# Fitting a nanobody to a Betaproteobacteria transporter

The nanobody covers a patch of beta strands rich in methionine, valine and phenylalanine, bordered by loops bearing charged and polar side chains. This surface belongs to the target, a transporter from Betaproteobacteria.

Target sequence: MSRLIQTSILFVLLTFSAHAEYAEHAKISVQNAWIRPTVPLQKVTGAFMTITSTTAARLVGMTSPVADHVEIHEMLVENDIMKMRAVPSLPLTADKSLELKPGGYHVMLFGLHQQVKAGDSVPLTLIIEDSNKKRTSVTVKAAAKSATAY

Starting nanobody: QVQLQESGGGLVQAGGSLTLSCAVSGLTSIPDGMGWFRQAPGKEREFVAAINGIGGRTYYTDSVKGRFTISRDNAKNTVFLQMNSLKPEDTAVYYCAAGYNLFDGMLPLKEAYSYWGQGTQVTVSS

This is the structural model for those sequences.
């Protein structure tokens, strides 16, 4: 009796923990995360991805262990004038994709600790804030690869 | 190994023109981007203009658009900045830069460039 009860309690706790972790990630989906490789003297690079959320939220930051800091930037070009700025956050509209791409919103990694080589897998942690100002983290791996030039 | 040397700076009256040149040596391939930056006393080095190595697309900061033109002569490994209608606020040390493994969104970022010249002074008097 006691062995069967102890096993059932442990099994229930394990299943609850697994559901909680899976449910934490069910609202945010990241697709096609990639990062540009660097040459040895290069201390900055860009990363790109597509983000969807099942609920309204905001992307309020990003981090990576390979860089001193990570920023979200916007690139606008009007009549050959390039305007580029860091943005503090981006809205995630429910069930709509947000594209981070070279000619638009994108991720900039500054103060790279070492060269990013083609074929590397670079962790990026998204910081997501819901409408109640509660924050969660989503970690994805960005594949280091060359992109088609524009 | 890659070395950049600016020339063509000097003193010019407001409304005048100067052409800056950047001689590049030690290249094994055309850089993905080349650019001009400037630094006025007490200020940070700021983006002026850049040219993409593949398509030759050019970009400018707002304050110089229509007055400055960046161009490249690959046969001579030289990048130029034609500066017209110069104003006193254009007074600065001008630096040439070259970089590899960069996309156009990195062209205005000084941190993206691996190679720099020593700079040439441009002084615009009234």
């Amino acid at each position: 009796m006691s062995r069967l009860i102890q096993t059932s309690i442990l099994f229930v706790l394990l299943t609850f923990s697994a559901h909680a972790e899976y449910a934490e990630h069910a609202k945010i989906s990241v697709q096609n995360a990639w990062i540009r490789p660097t040459v040895p003297l290069q201390k900055v690079t860009g990363a790109f991805m597509t983000i969807t959320s099942t609920t309204a939220a905001r992307l309020v930051g990003m981090t990576s262990p390979v860089a001193d800091h990570v920023e979200i930037h916007e690139m606008l070009v009007e009549n050959d004038i390039m305007k580029m700025r860091a943005v503090p956050s981006l809205p995630l509209t429910a069930d709509k994709s947000l594209e981070l791409k070279p000619g638009g919103y994108h991720v900039m990694l500054f103060g790279l600790h070492q060269q990013v080589k083609a074929g590397d897998s670079v962790p990026l942690t998204l910081i997501i804030e819901d409408s109640n100002k509660k924050r969660t983290s989503v970690t994805v791996k960005a594949a280091a690869k060359s992109a088609t030039a524009y | 190994q890659v070395q950049l040397q600016e020339s063509g700076g000097g003193l010019v009256q407001a409304g005048g023109s100067l052409t800056l040149s950047c001689a590049v040596s030690g290249l094994t391939s055309i850089p993905d981007g080349m650019g001009w930056f400037r630094q006025a006393p007490g200020k940070e080095r700021e983006f002026v203009a850049a040219i993409n190595g593949i398509g030759g697309r050019t970009y400018y900061t707002d304050s110089v658009k229509g007055r400055f033109t960046i161009s490249r002569d690959n046969a001579k490994n030289t990048v130029f900045l034609q500066m017209n209608s110069l104003k006193p606020e254009d007074t600065a040390v001008y630096y040439c830069a070259a970089g590899y493994n960069l996309f156009d969104g990195m062209l205005p970022l000084k941190e993206a460039y691996s190679y720099w010249g020593q700079g040439t002074q441009v002084t615009v008097s009234s």

All structures and outcomes here are computed predictions, not measurements, and real binding may differ. Residues are numbered sequentially along each chain, without an antibody scheme, and mutations are always in the binder.

## Trial 1: T58R and N101K

T58 in CDR2 grazes target D80, while N101 in CDR3 rests on target T38 and hydrogen-bonds through its backbone to Q42. What do two positive side chains do here?

Result: The pair is predicted to be helpful and gives the new working design. R58 still only grazes target D80, while K101 keeps the old contacts and adds target P37. That packing may contribute, but neither mutation is tested alone.

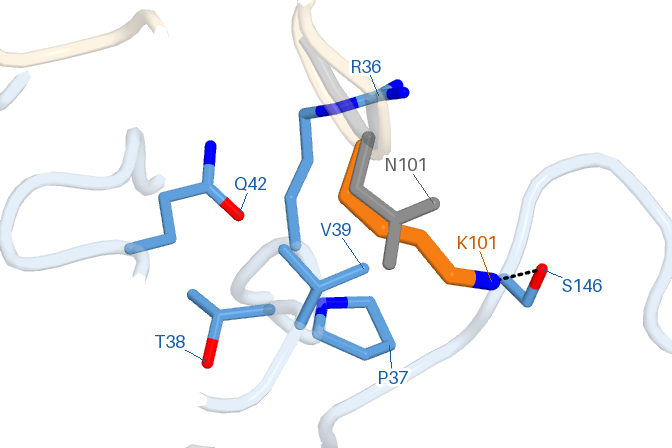
N101K, with the old side chain gray, the new one orange, and target residues including P37, T38 and Q42 blue. Throughout, dashed lines are the polar contacts of just the one model drawn; the text counts only contacts that most of the models share.

## Trial 2: G56K and K101A

G56 in CDR2 has no lasting contact, and K101 meets target P37, T38 and Q42. What follows from adding one lysine and removing the other?

Result: The design ranks higher, and both mutations carry forward. K56 reaches target D80, and A101 gives up only target P37. Binder R57 gains a salt bridge to target D80 and packing against V77 and M82, while binder Y59 and Y60 lose contacts. Positive charge near D80 may help, though the alanine could also matter.

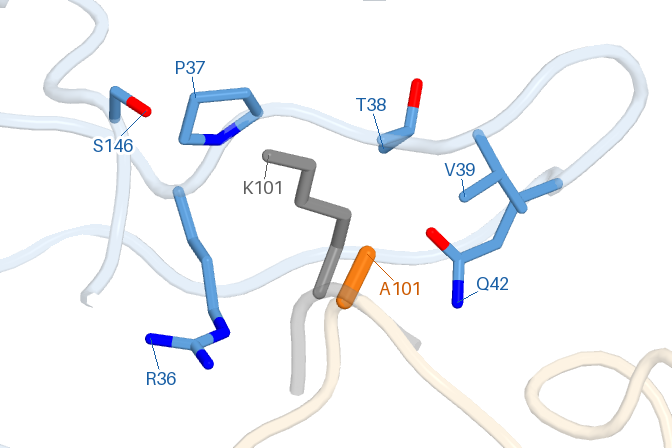
K101A beside target P37, T38 and Q42.

## Trial 3: L102W and L109I

In CDR3, the L102 backbone hydrogen-bonds to target R36, and L109 lies against target F110. How do tryptophan and isoleucine compare with these leucines?

Result: The pair ranks lower and is dropped. W102 keeps the bond, but I109 trades target F110 for V44, which binder M106 no longer touches. Binder R57 also loses its salt bridge. Either mutation could be responsible.

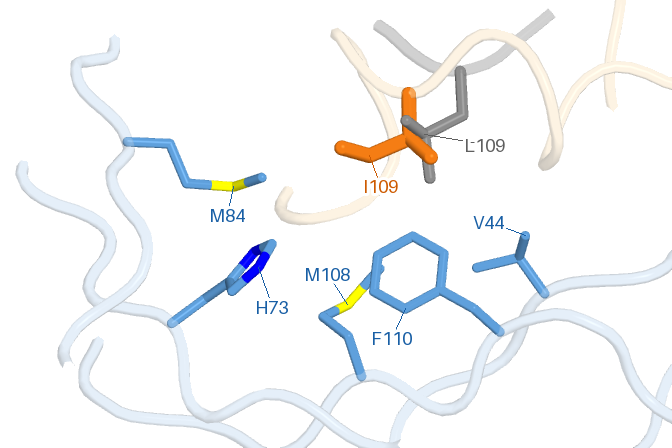
L109I among target V44, M108 and F110.

## Trial 4: K56G and M106A

K56 touches target D80, and M106 in CDR3 covers target V44 and T45. What happens when both are trimmed?

Result: A weaker binder is expected, so the working design stands. G56 loses its contact, A106 only brushes target M108, and the nanobody shifts, with binder R57 leaving target V77, D80 and M82. Lost packing at either site could explain the decline.

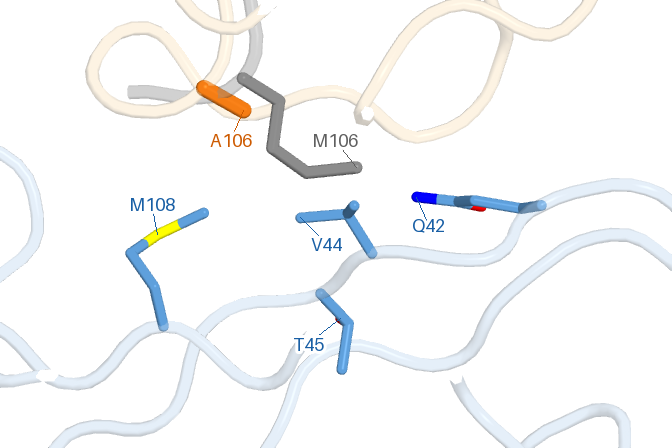
M106A near target V44, T45 and M108.

## Trial 5: A101V

A101 sits against target T38, with its backbone bonded to Q42. How does valine fare?

Result: It is predicted to be harmful, and alanine stays. V101 keeps the bond but contacts target V39 instead of T38, and binder A112 loses its own backbone bond to target Q42. Since a long lysine can sit here, branching near the backbone is a likelier problem than size.

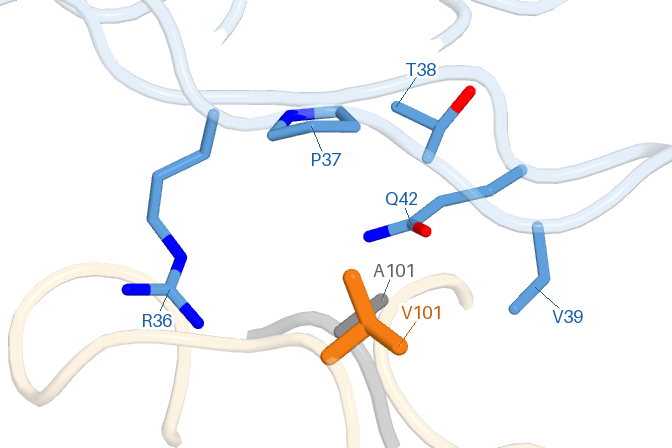
A101V beside target T38, V39 and Q42.

## Trial 6: M106P

M106 lies across target strand residues V44 and T45. What does proline do in its place?

Result: Proline is predicted to be severely damaging and is discarded. It contacts target M108 instead, the nanobody shifts, and binder R57 loses its packing and salt bridge. Like alanine, proline probably lacks the reach to cover the strand, and its ring may also constrain CDR3.

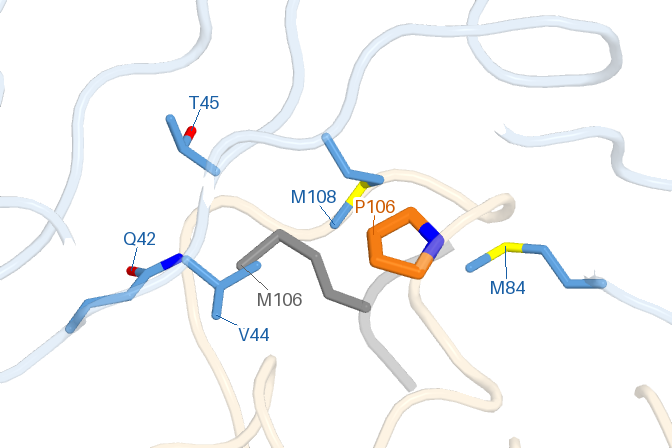
M106P near target V44, T45 and M108.

## Trial 7: Y100P and F103L

In CDR3, Y100 skims target Q42, while F103 nestles among target R36, G46, F48, P102, H106 and M108. What comes of replacing both aromatic rings?

Result: The variant ranks far lower and is set aside. It has no reliable placement on the target, so its contacts are unknown. Leucine may underfill the pocket, or proline may distort the loop.

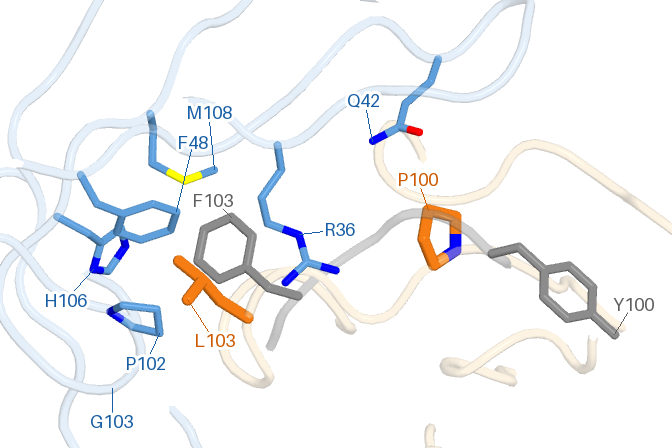
F103L and Y100P with target R36, Q42, F48 and H106.

## Trial 8: L109F

L109 leans on target F110. How does a phenylalanine fare next to that ring?

Result: A much weaker binder is expected, so leucine remains. F109 touches target M84, M108 and F110, but the nanobody shifts. Despite other new contacts, binder F103 loses target R36 and G46, and binder A101 loses its bond to target Q42. Accommodating the larger ring may pull CDR3 out of position.

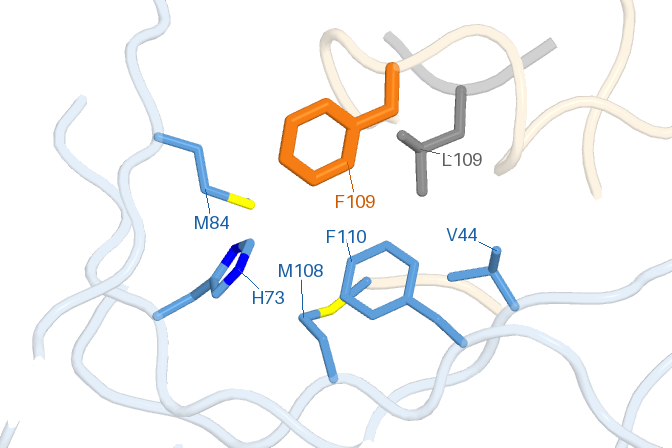
L109F among target M84, M108 and F110.

## Trial 9: Y59K and L102M

Y59 in CDR2 rests on target M82 and M84 and hydrogen-bonds to the M84 backbone. The L102 backbone bonds to target R36. What do lysine and methionine bring?

Result: Together they are predicted to be very harmful and are dropped. No dependable binding geometry emerges. Lysine may be a poor substitute for a ring lying on methionines, although L102M cannot be cleared of blame.

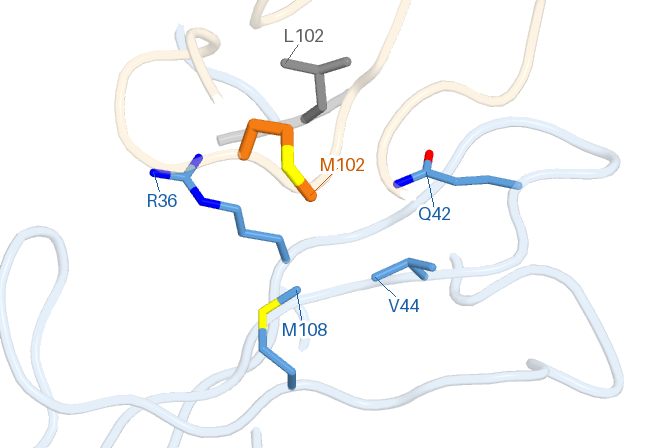
L102M near target R36, Q42 and V44.

## Trial 10: D32Y

D32 in CDR1 forms a salt bridge with target R36. What happens with an uncharged aromatic residue there?

Result: The design ranks far lower, and aspartate stays. Y32 finds no steady partner, and CDR2 contacts rearrange, with binder R58 losing its backbone bond to target D80. The charge pair probably helps anchor the nanobody.

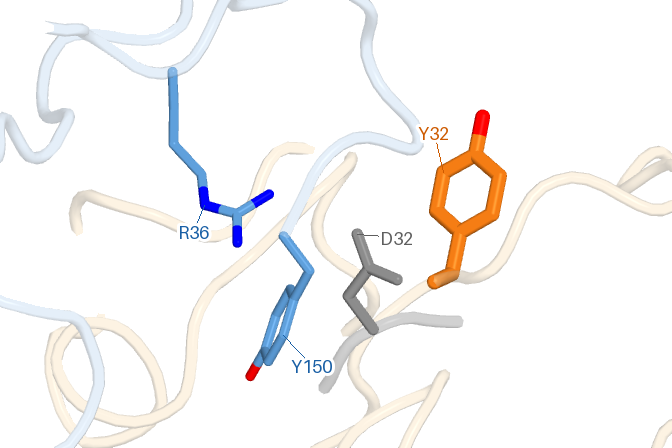
D32Y with target R36 and Y150.

## Trial 11: G105T

G105 in CDR3 lightly contacts target M75, M84, H106 and M108. What is the effect of giving it a side chain?

Result: Threonine is predicted to be highly damaging and is not kept. It packs against target M75, M84 and H106 and hydrogen-bonds to that histidine, yet binder R57 loses its hold on target V77, D80 and M82. Glycine's small size or flexibility may let both loops settle together.

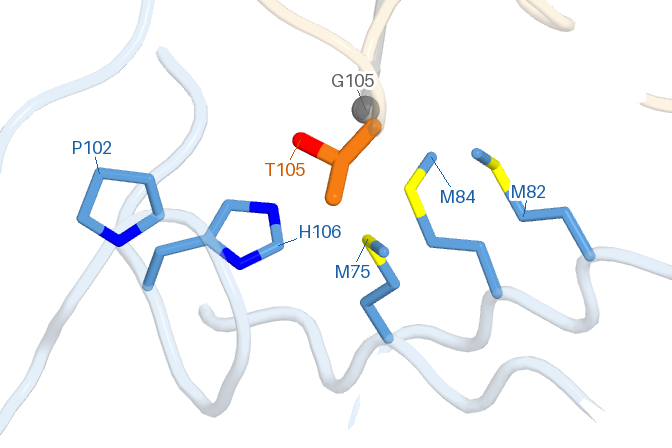
G105T among target M75, M84 and H106.

## Trial 12: Y59R and E111I

Y59 engages target M82 and M84, while E111 in CDR3 brushes target Q42, K43 and V44. How do arginine and isoleucine fare?

Result: This is expected to be a far weaker binder, and the working design is unchanged. Its placement is too uncertain to assign contacts. Echoing trial 9, this suggests that position 59 prefers tyrosine to a positive side chain, but neither trial isolates it.

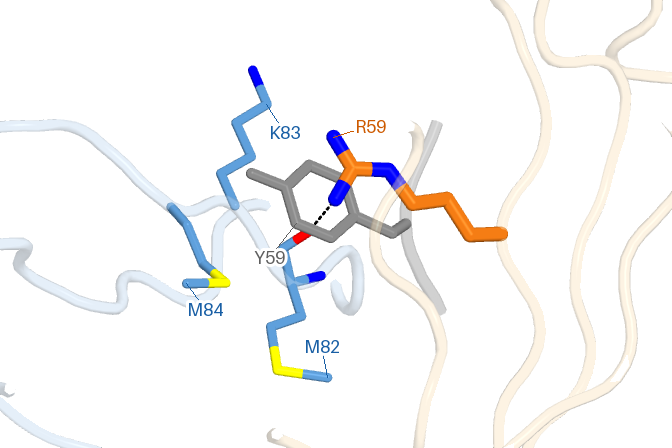
Y59R beside target M82, K83 and M84.

## Trial 13: S29W and L102W

S29 in CDR1 has no regular target partner, and L102 bonds to target R36 through its backbone. What do two tryptophans do?

Result: The pair ranks much lower and is discarded. With no trustworthy arrangement of the complex, contacts cannot explain why. Added bulk may disturb either loop.

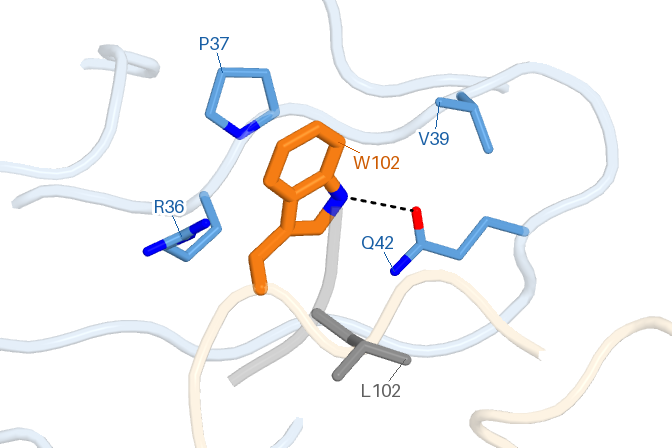
L102W near target R36, P37 and V39.

## Trial 14: L107F

L107 in CDR3 sits against target M82. How does an aromatic ring compare?

Result: It is predicted to be strongly harmful, so leucine is retained. F107 hardly meets M82, and binder R57 and R58 lose their bonds to target D80, although binder E111 gains a backbone bond to target K43. The ring may fit poorly where CDR2 and CDR3 share M82.

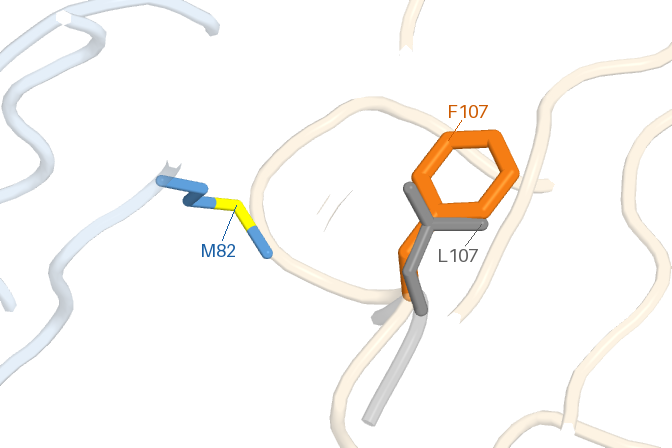
L107F beside target M82.

## Trial 15: S29I and A112H

S29 makes no consistent contact, while the backbone of A112 in CDR3 hydrogen-bonds to target Q42. What follows from enlarging both?

Result: The variant ranks far lower and is dropped. It cannot be placed reliably on the target. Histidine might crowd the backbone bond, but S29I could equally be the cause.

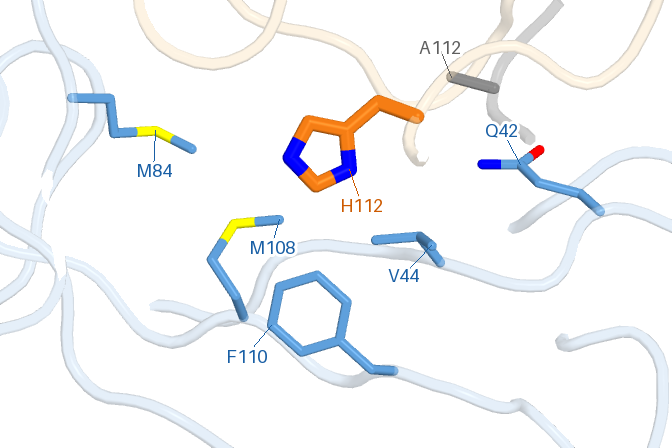
A112H with target Q42, V44 and F110.

## Trial 16: L109H

L109 contacts target F110. What does a polar ring do here?

Result: Histidine is predicted to be advantageous and joins the working design. H109 stays on target F110, binder E111 gains packing against target K43, and binder A101 loses target T38. A ring smaller than phenylalanine's may meet F110 without displacing CDR3, though these modest contact changes explain the gain only partly.

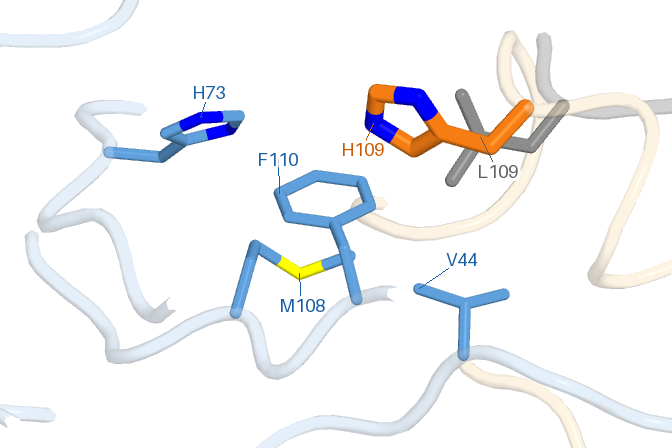
L109H among target V44, H73 and F110.

## What this target wants from a binder

The best design comes from trial 16. It carries G56K, T58R, N101A and L109H and ranks far higher than the starting nanobody.

Final nanobody: QVQLQESGGGLVQAGGSLTLSCAVSGLTSIPDGMGWFRQAPGKEREFVAAINGIGKRRYYTDSVKGRFTISRDNAKNTVFLQMNSLKPEDTAVYYCAAGYALFDGMLPHKEAYSYWGQGTQVTVSS

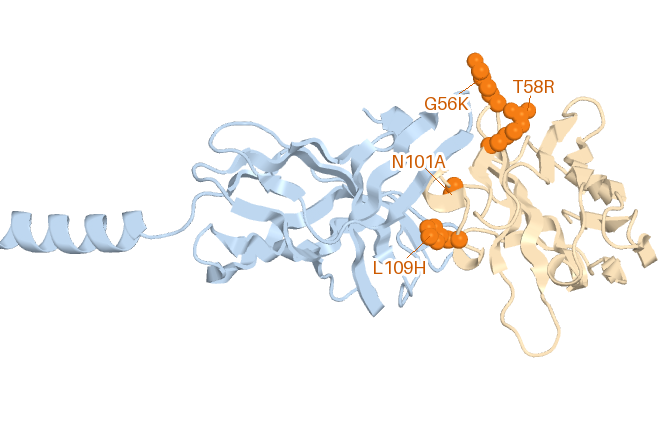
The final complex, with the target pale blue, the binder pale orange and side chains that differ from the start as orange spheres.

The predictions favor a CDR3 that lays hydrophobic side chains on the strands: F103 in the pocket around target F48, M106 over target V44 and T45, and L107 on target M82. They prefer glycine at binder position 105, alanine over valine at 101, and histidine at 109 beside target F110. The backbones of binder Y100, A101, E111 and A112 hold the target loop at Q42 and K43.

Outside CDR3, they favor acidic D32 opposite target R36, and basic K56, R57 and R58 followed by aromatic Y59 along the target stretch from V77 to M84. Support for these CDR2 residues and for F103 rests on contacts and paired mutations.

The predictions argue against proline at binder position 106, threonine at 105, tyrosine at 32, and phenylalanine at 107 or 109. Extra local contacts do not appear to pay when they unseat other parts of the interface.